# Substitutions in a minibinder against signal peptidase I

The target was signal peptidase I from Chloroflexota.

Target sequence: MSALVSCLQGLVNIFFSGRYRVEGDSMLPSLAHRESVLVVRTRFRWNWLRRGDVVVFERPGGAGGIYIKRVVGLPGEDLRVAGGRVYLDGQQLEERYVQGAAVSEGRDSAEGRDSAEGRDSAEGRDSAEGRESREWFNGPDEYFLMGDNRADSNDSRAFGPVSAGLIKGRAWFRCWPPRLWRPIGRI

Starting binder sequence: LLSPEFKAKLRKIAVAAMAAAEEKDEKKEEEKEGEDHYEAYEYPGKYKFVDFLIFILALHDKLQ

This is the structural model for those sequences.
């Protein structure tokens, strides 16, 4: 039964998908250079993106360029980045790219750094976590997007939140190389 | 559901189609320097049938 549902869903997704090749290393280790994925259009409000989805989008600011990143901040959220950690509405988001993407299982393996997060001054006022703490506020139609390869990713940390209108779709199936023909998990 | 002979034939077709698309990879690297930054490049042309084929083969393998 679930296999039938998965089959039907996949066929529908393919009908509305474009094929994209990944360039560069910003999504390592999740997606590697020259892998290909199917990107299904997020058509209308029906197909809301979820935290942890991988999306292809146009760079805001009119400079052009097509990017692929992971949804980290959803519309309406306050996001702060300090010391390589992401905080949503004041709570640290569990995601470790060095040890694998923590796309929504962060709770279950909640050892972010196994050690104390929320170090002193991390709450709001002082944000001593890396003096270079920066904050963003997502509008009602904006997403904060970051690459899984945090040290080598040009993403919303540089160009800010991205309007839903610039998002071309969600990467949902890895279609090249052949040994990796499989869906890209949402969680 | 698919005979092994037919499945192998379909797999060869899918791989061949993707290999041809892969051949354009070097041109993309050259063009990347000239203009916008691209982390994802949409394949030109229509590959829907090949994508269906790949998905069905992947699903069939999972069901085995």
């Amino acid at each position: 039964m679930s296999a039938l549902v998965s089959c039907l869903q996949g066929l529908v997704n393919i009908f509305f998908s474009g094929r994209y090749r990944v360039e560069g290393d910003s999504m390592l280790p999740s997606l590697a250079h020259r892998e290909s994925v199917l990107v299904v259009r997020t058509r209308f409000r029906w197909n809301w993106l979820r935290r942890g989805d991988v999306v292809v989008f146009e760079r805001p600011g009119g400079a052009g360029g097509i990017y692929i990143k992971r949804v980290v901040g959803l519309p309406g959220e306050d996001l702060r980045v300090a010391g390589g950690r992401v905080y949503l509405d004041g709570q640290q988001l569990e995601e470790r790219y060095v040890q694998g993407a923590a796309v929504s299982e962060g709770r279950d393996s909640a050892e972010g750094r196994d050690s104390a997060e929320g170090r002193d001054s991390a709450e709001g006022r002082d944000s001593a976590e890396g003096r270079e703490s920066r904050e963003w506020f997502n509008g009602p139609d904006e997403y904060f997007l970051m690459g899984d390869n945090r040290a080598d990713s040009n993403d919303s940390r540089a160009f800010g939140p991205v309007s839903a209108g610039l998002i071309k779709g969600r990467a949902w199936f890895r279609c090249w190389p052949p040994r990796l023909w499989r869906p890209i998990g949402r969680i | 559901l698919l005979s092994p002979e037919f499945k192998a034939k379909l797999r060869k077709i899918a791989v061949a189609a993707m290999a041809a698309a892969e051949e354009k990879d070097e041109k993309k690297e050259e063009e990347k320097e000239g203009e916008d930054h691209y982390e994802a490049y949409e394949y030109p042309g229509k590959y829907k049938f090949v994508d269906f084929l790949i998905f069905i083969l992947a699903l069939h393998d999972k069901l085995q």

Every structure and outcome here was predicted, and none rests on a binding measurement.

## Variant 1

Binder alanine 21, which grazed target Arg21, was changed to valine, and glutamate 42, which lay against target Tyr20, to asparagine. The variant scored about level with the starting design, which remained the template. Val21 only brushed target Arg19. Asn42 kept the Tyr20 contact and hydrogen-bonded to the Arg19 backbone, but binder Tyr43 stopped packing against target Ser36, perhaps offsetting that gain.

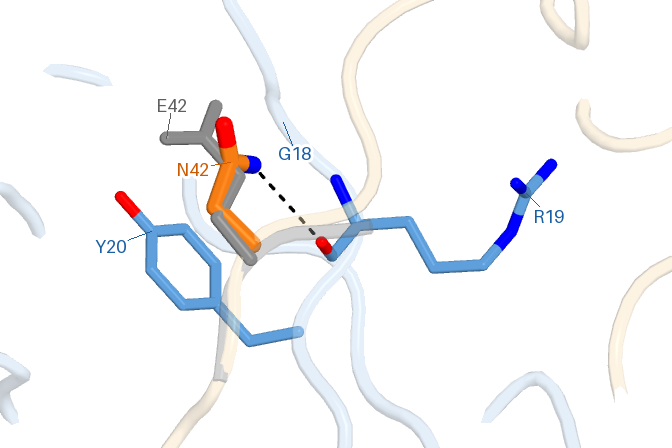
Glutamate 42 to asparagine beside target Arg19 and Tyr20, with the old side chain gray, the new orange and target residues blue. Each close-up shows one of several predicted models, with close polar atoms joined by dashes; some don't hold up in repeat predictions, and the text doesn't count them.

## Variant 2

In the binder's second helix, phenylalanine 52, touching target Leu11 and Ile14, was changed to proline, and lysine 62, without a steady partner, to alanine. The prediction was essentially unchanged, and the template stayed. The variant could not be placed reliably, so this was weak evidence that the helix tolerated proline.

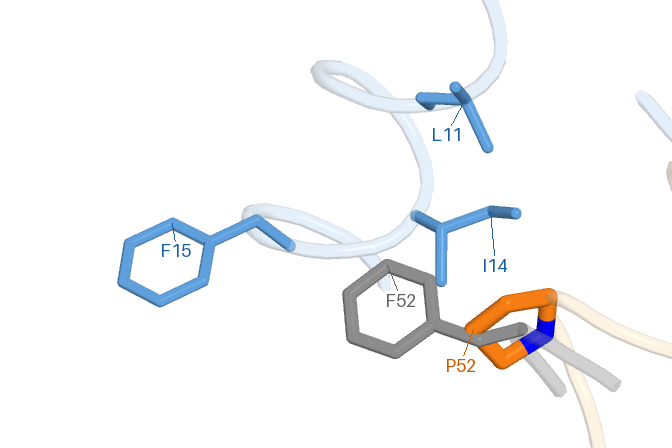
Phenylalanine 52 to proline, near target Leu11, Ile14 and Phe15.

## Variant 3

Glutamate 29 in the first helix, salt-bridged to target Arg34, was changed to isoleucine, and loop tyrosine 43, hydrogen-bonded to target Ser36, to phenylalanine. The pair scored above the template and replaced it. Ile29 rested against target Arg21, while Phe43 kept the ring's packing and the backbone bond to target Arg19. Binder Glu22 now bonded to Ser36, possibly making the tyrosine hydroxyl dispensable.

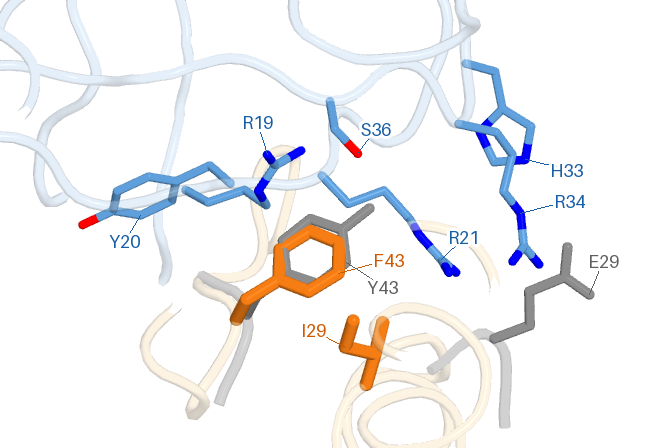
Tyrosine 43 to phenylalanine and glutamate 29 to isoleucine, with target Arg19, Arg21, Arg34 and Ser36.

## Variant 4

Loop histidine 37, which touched target Tyr67 and shared a backbone hydrogen bond with target Ile66, was changed to proline. This was expected to hurt and was dropped. Pro37 only skimmed that region. Proline lacks an amide hydrogen and restricts the backbone, which may explain the lost bond.

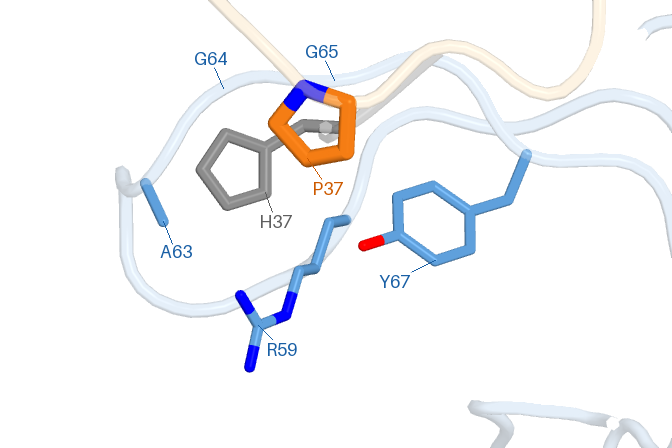
Histidine 37 to proline, near target Gly65 and Tyr67.

## Variant 5

The substitutions were glutamate 33 to isoleucine, alanine 40 to valine and phenylalanine 55 to isoleucine. Loop Glu33 had paired with target Arg34 near the like-charged Glu23, strand Ala40 had touched target Tyr20, and helical Phe55 had spanned target Cys7, Gly10, Ile14, Trp172, Phe173 and Ile187.

The variant came out behind in the prediction. Although Val40 added contacts, Ile55 lost Cys7, Gly10 and Ile187, and binder His37 lost its backbone bond. Either loss could have mattered.

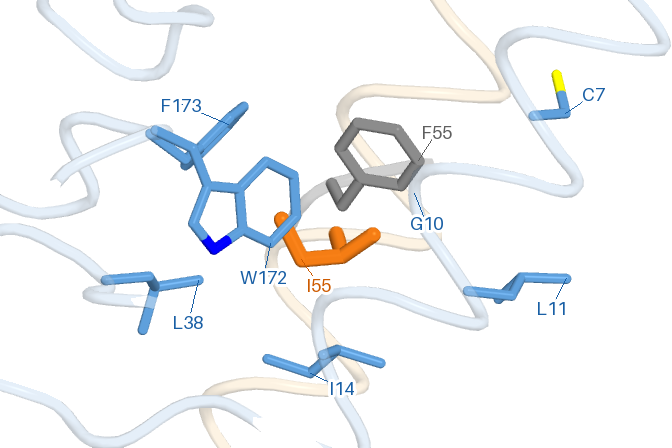
Phenylalanine 55 to isoleucine, among target Cys7, Ile14, Trp172 and Phe173.

## Variant 6

Glutamate 39 was changed to leucine, and alanine 40, beside target Tyr20, to isoleucine. From the binder's loop, Glu39 had salt-bridged target Lys69 and hydrogen-bonded to target Ser26 and the backbones of Glu23, Ile66 and Ile68. The result scored far below the template. No reliable structure emerged, though leucine's inability to replace those polar side-chain interactions was a plausible cause.

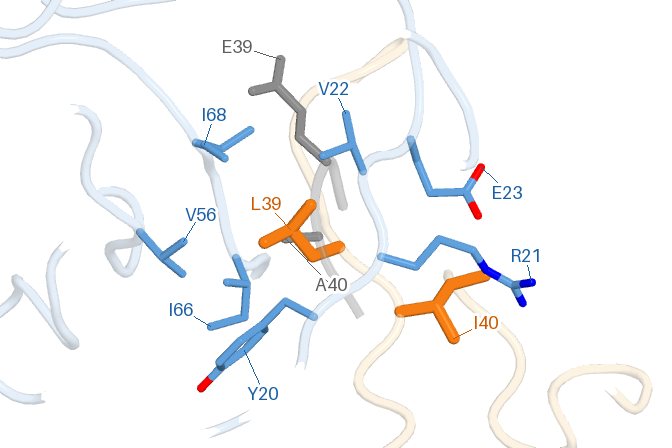
Glutamate 39 to leucine and alanine 40 to isoleucine, near target Tyr20, Glu23 and Ile66.

## Variant 7

Phenylalanine 55, on its broad hydrophobic patch, was changed to valine, and leucine 63, against target Ala3, to methionine. Together they were expected to hurt. Val55 retained only target Ile14, Trp172 and Phe173, and Met63 scarcely reached Ala3. Again, a smaller branched residue seemed a poor replacement for the ring.

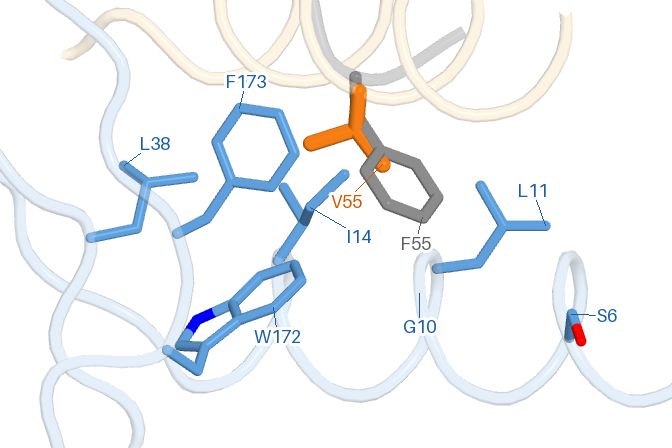
Phenylalanine 55 to valine, among target Ile14, Trp172 and Phe173.

## Variant 8

Methionine 18 in the first helix, lying against target Arg19 and Trp176, was changed to serine. It came out ahead in the prediction and entered the template. Ser18 still touched Trp176 and hydrogen-bonded to Arg19, which also gained a salt bridge from binder Glu22. A small polar residue probably suited this charged neighbor better.

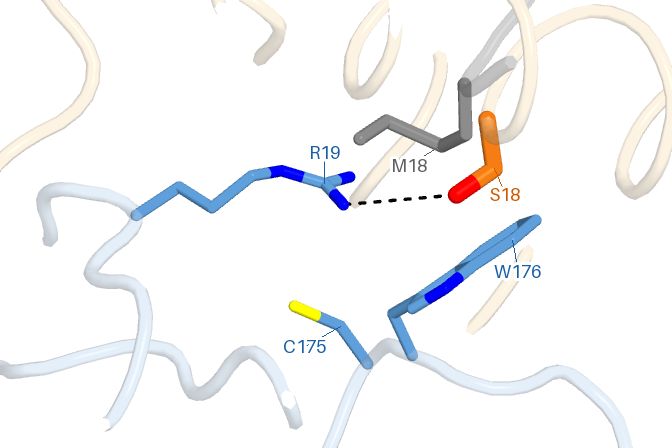
Methionine 18 to serine, beside target Arg19 and Trp176.

## Variant 9

Glutamate 39, the partner of target Lys69, was changed to glutamine, and loop tyrosine 47, which grazed target Arg19, to serine. This variant scored below the template. Gln39 kept the backbone bonds but lost target Ser26 and traded the salt bridge for a hydrogen bond, suggesting that the charge mattered. Ser47 made no lasting contact.

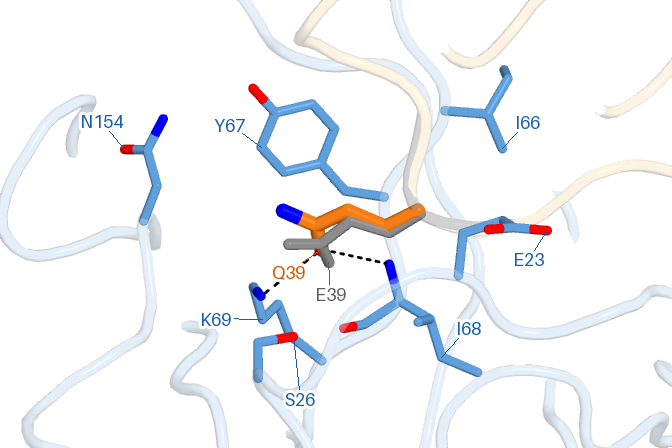
Glutamate 39 to glutamine, with target Ser26 and Lys69.

## Variant 10

In the first helix, aspartate 25 was changed to leucine and glutamate 30 to alanine; neither had consistently touched the target. The combination was expected to help and became the template. Leu25 lay against target Arg21, plausibly covering its nonpolar stem, while Ala30 stayed clear. Binder Ile29 switched to target Glu23, and binder His37 lost its backbone bond.

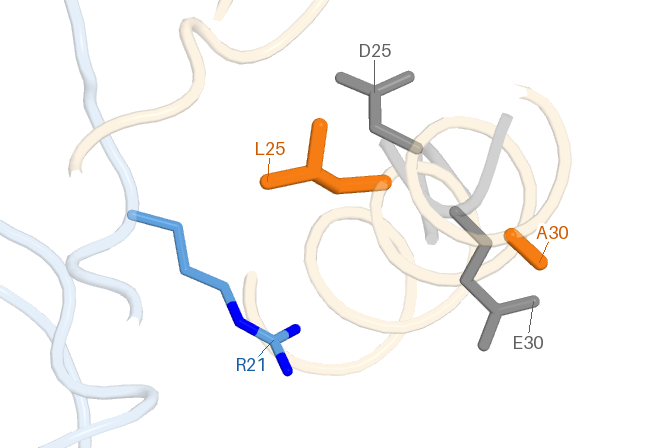
Aspartate 25 to leucine and glutamate 30 to alanine, with target Arg21.

## Variant 11

This variant combined glutamate 26 to aspartate, glutamate 33 to glycine and histidine 37 to proline. Glu26 had salt-bridged target Arg21 and Arg34, while the two loop residues by now lacked steady contacts. It scored above the template, and all three were carried forward.

Asp26 kept both bridges, Gly33 had no partner, and Pro37 settled against target Gly65. Unlike in variant 4, proline had no backbone bond to break, which may explain its acceptance, although no substitution could be credited alone.

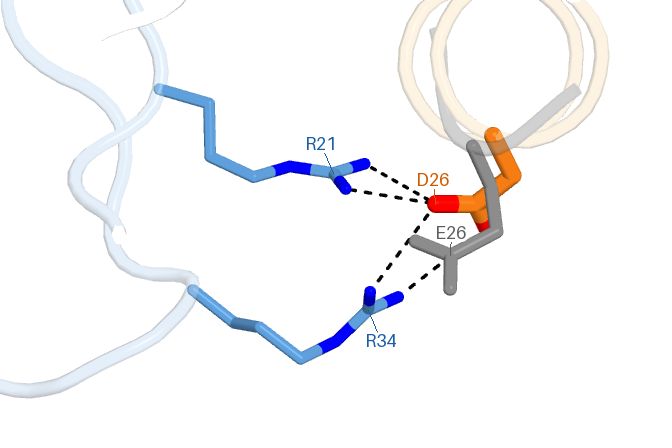
Glutamate 26 to aspartate, with target Arg21 and Arg34.

## Variant 12

Valine 15, touching target Pro178 and Trp181, was changed to alanine, and alanine 58, touching target Phe173 and Trp181, to glycine. The prediction put this pair behind. Ala15 kept only Trp181 and Gly58 lost both contacts, so thinner packing, and perhaps a less stable second helix, could have contributed.

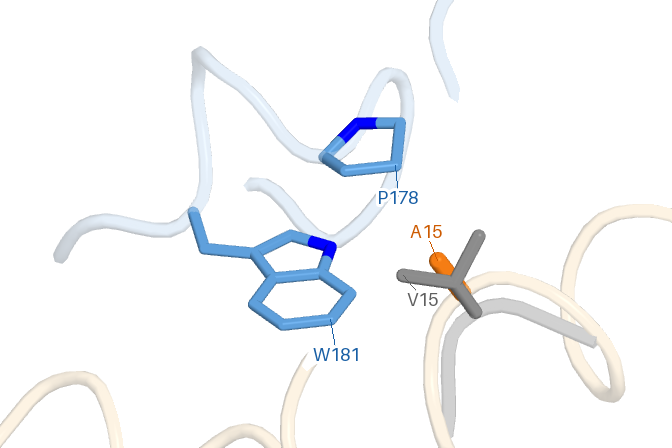
Valine 15 to alanine, beside target Pro178 and Trp181.

## Variant 13

Isoleucine 54 in the second helix, nestled against target Phe173 and Trp181, was changed to leucine. This alone scored far below the template. Leu54 exchanged Phe173 for target Cys175, and binder Ser18 lost its bond to target Arg19. Because the two residues are isomers, shape was the likely issue.

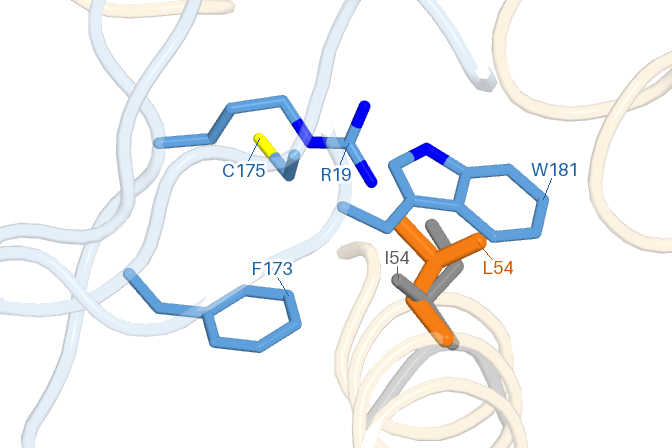
Isoleucine 54 to leucine, among target Arg19, Phe173, Cys175 and Trp181.

## Variant 14

Serine 18, bonded to target Arg19, was returned to methionine, and proline 37, against target Gly65, to histidine. The reversal was expected to hurt. Met18 packed without the hydrogen bond, consistent with variant 8, and His37 made only glancing contacts.

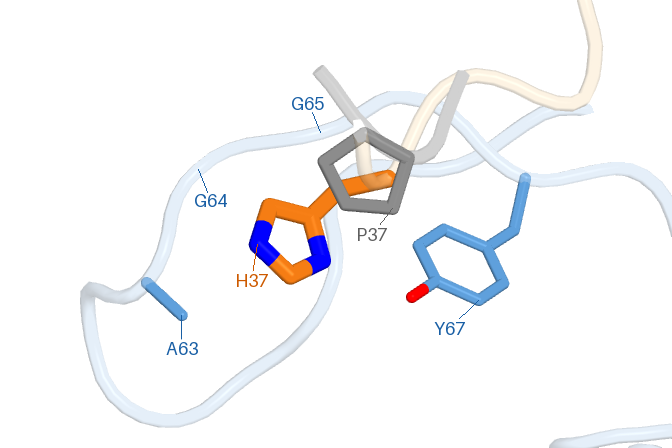
Proline 37 to histidine, near target Gly64, Gly65 and Tyr67.

## Variant 15

Strand glutamate 42, against target Tyr20, was changed to arginine, and helical leucine 59, against target Cys7, to isoleucine. The variant came out far behind in the prediction. With no dependable model of the complex, contacts could not explain why.

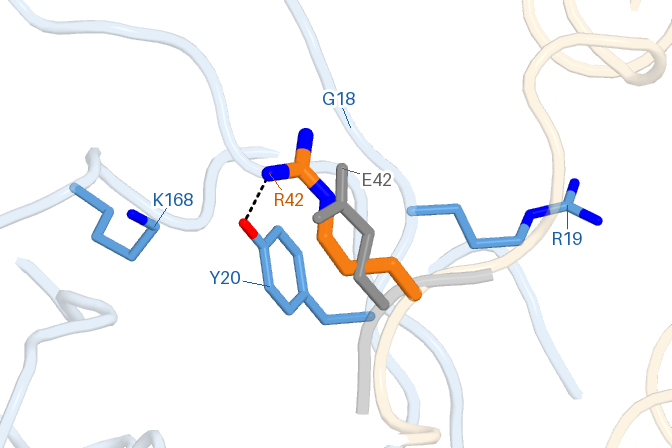
Glutamate 42 to arginine, near target Arg19, Tyr20 and Lys168.

## Variant 16

The second helix received lysine 48 to methionine, phenylalanine 55 to glutamate and alanine 58 to asparagine. Lys48 had touched target Phe15 and bonded to the target's Ser17 backbone; the others had met the hydrophobic surface around target Phe173. Together they scored far below the template. Met48 lost the bond, Glu55 kept only target Ile14, and Asn58 lost target Trp181. Polar groups probably suited this surface poorly.

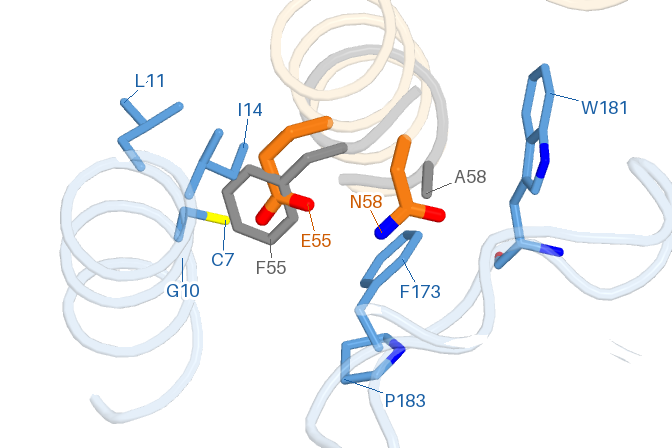
Phenylalanine 55 to glutamate and alanine 58 to asparagine, with target Ile14, Phe173 and Trp181.

## Variant 17

Tyrosine 38 was changed to methionine, alanine 40 to aspartate and aspartate 51 to leucine. Tyr38 had touched target Gly65 and Ile66, Ala40 had met target Val56 and bonded to the Ile66 backbone, and Asp51 had salt-bridged target Arg19.

These were expected to hurt greatly. The binder shifted, with Met38 and Asp40 against target Tyr20 and Leu51 against target Ile14 and Leu38. The salt bridge vanished, as did hydrogen bonds from binder Ser18 and Glu39. Removing a paired charge while adding one in a nonpolar spot may have been responsible.

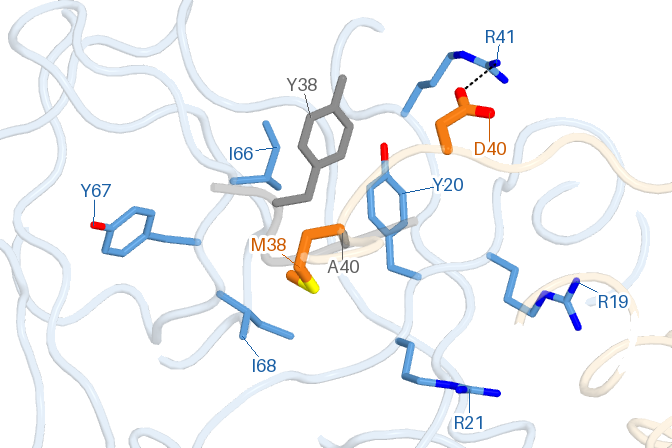
Tyrosine 38 to methionine and alanine 40 to aspartate, with the old binder overlaid on the new pose, near target Tyr20, Ile66 and Ile68.

## The final design and what the predictions favored

Variant 11 was the best design, carrying the substitutions of variants 3, 8 and 10 alongside its own. It scored far above the start, with a confidently predicted interface.

Final sequence: LLSPEFKAKLRKIAVAASAAAEEKLDKKIAEKGGEDPYEAYEFPGKYKFVDFLIFILALHDKLQ

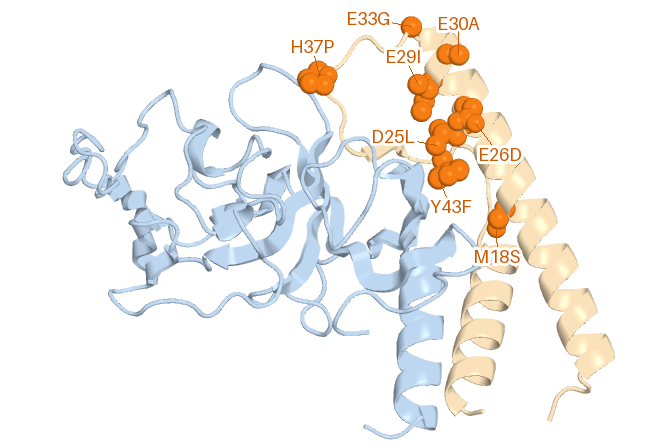
The final complex, with the target pale blue, the binder pale orange and side chains that differ from the start as orange spheres.

The predictions favored closely fitted nonpolar side chains on the target's hydrophobic surface around Ile14, Phe173 and Trp181: a large ring at binder position 55, isoleucine at 54, valine at 15 and alanine at 58. They also favored backbone pairing along binder residues 39 to 43, with glutamate at 39 facing target Lys69 and Ser26.

Target Arg19, Arg21 and Arg34 were best matched by a small hydrogen-bonding residue at binder position 18, acids at 22, 26 and 51, and leucine at 25.

The predictions argued against leucine at 54, methionine at 18, and proline where it broke a backbone bond. Less certainly, since these came in combinations, they disfavored shrinking or charging position 55, removing the acids at 39 or 51, and enlarging alanine 40.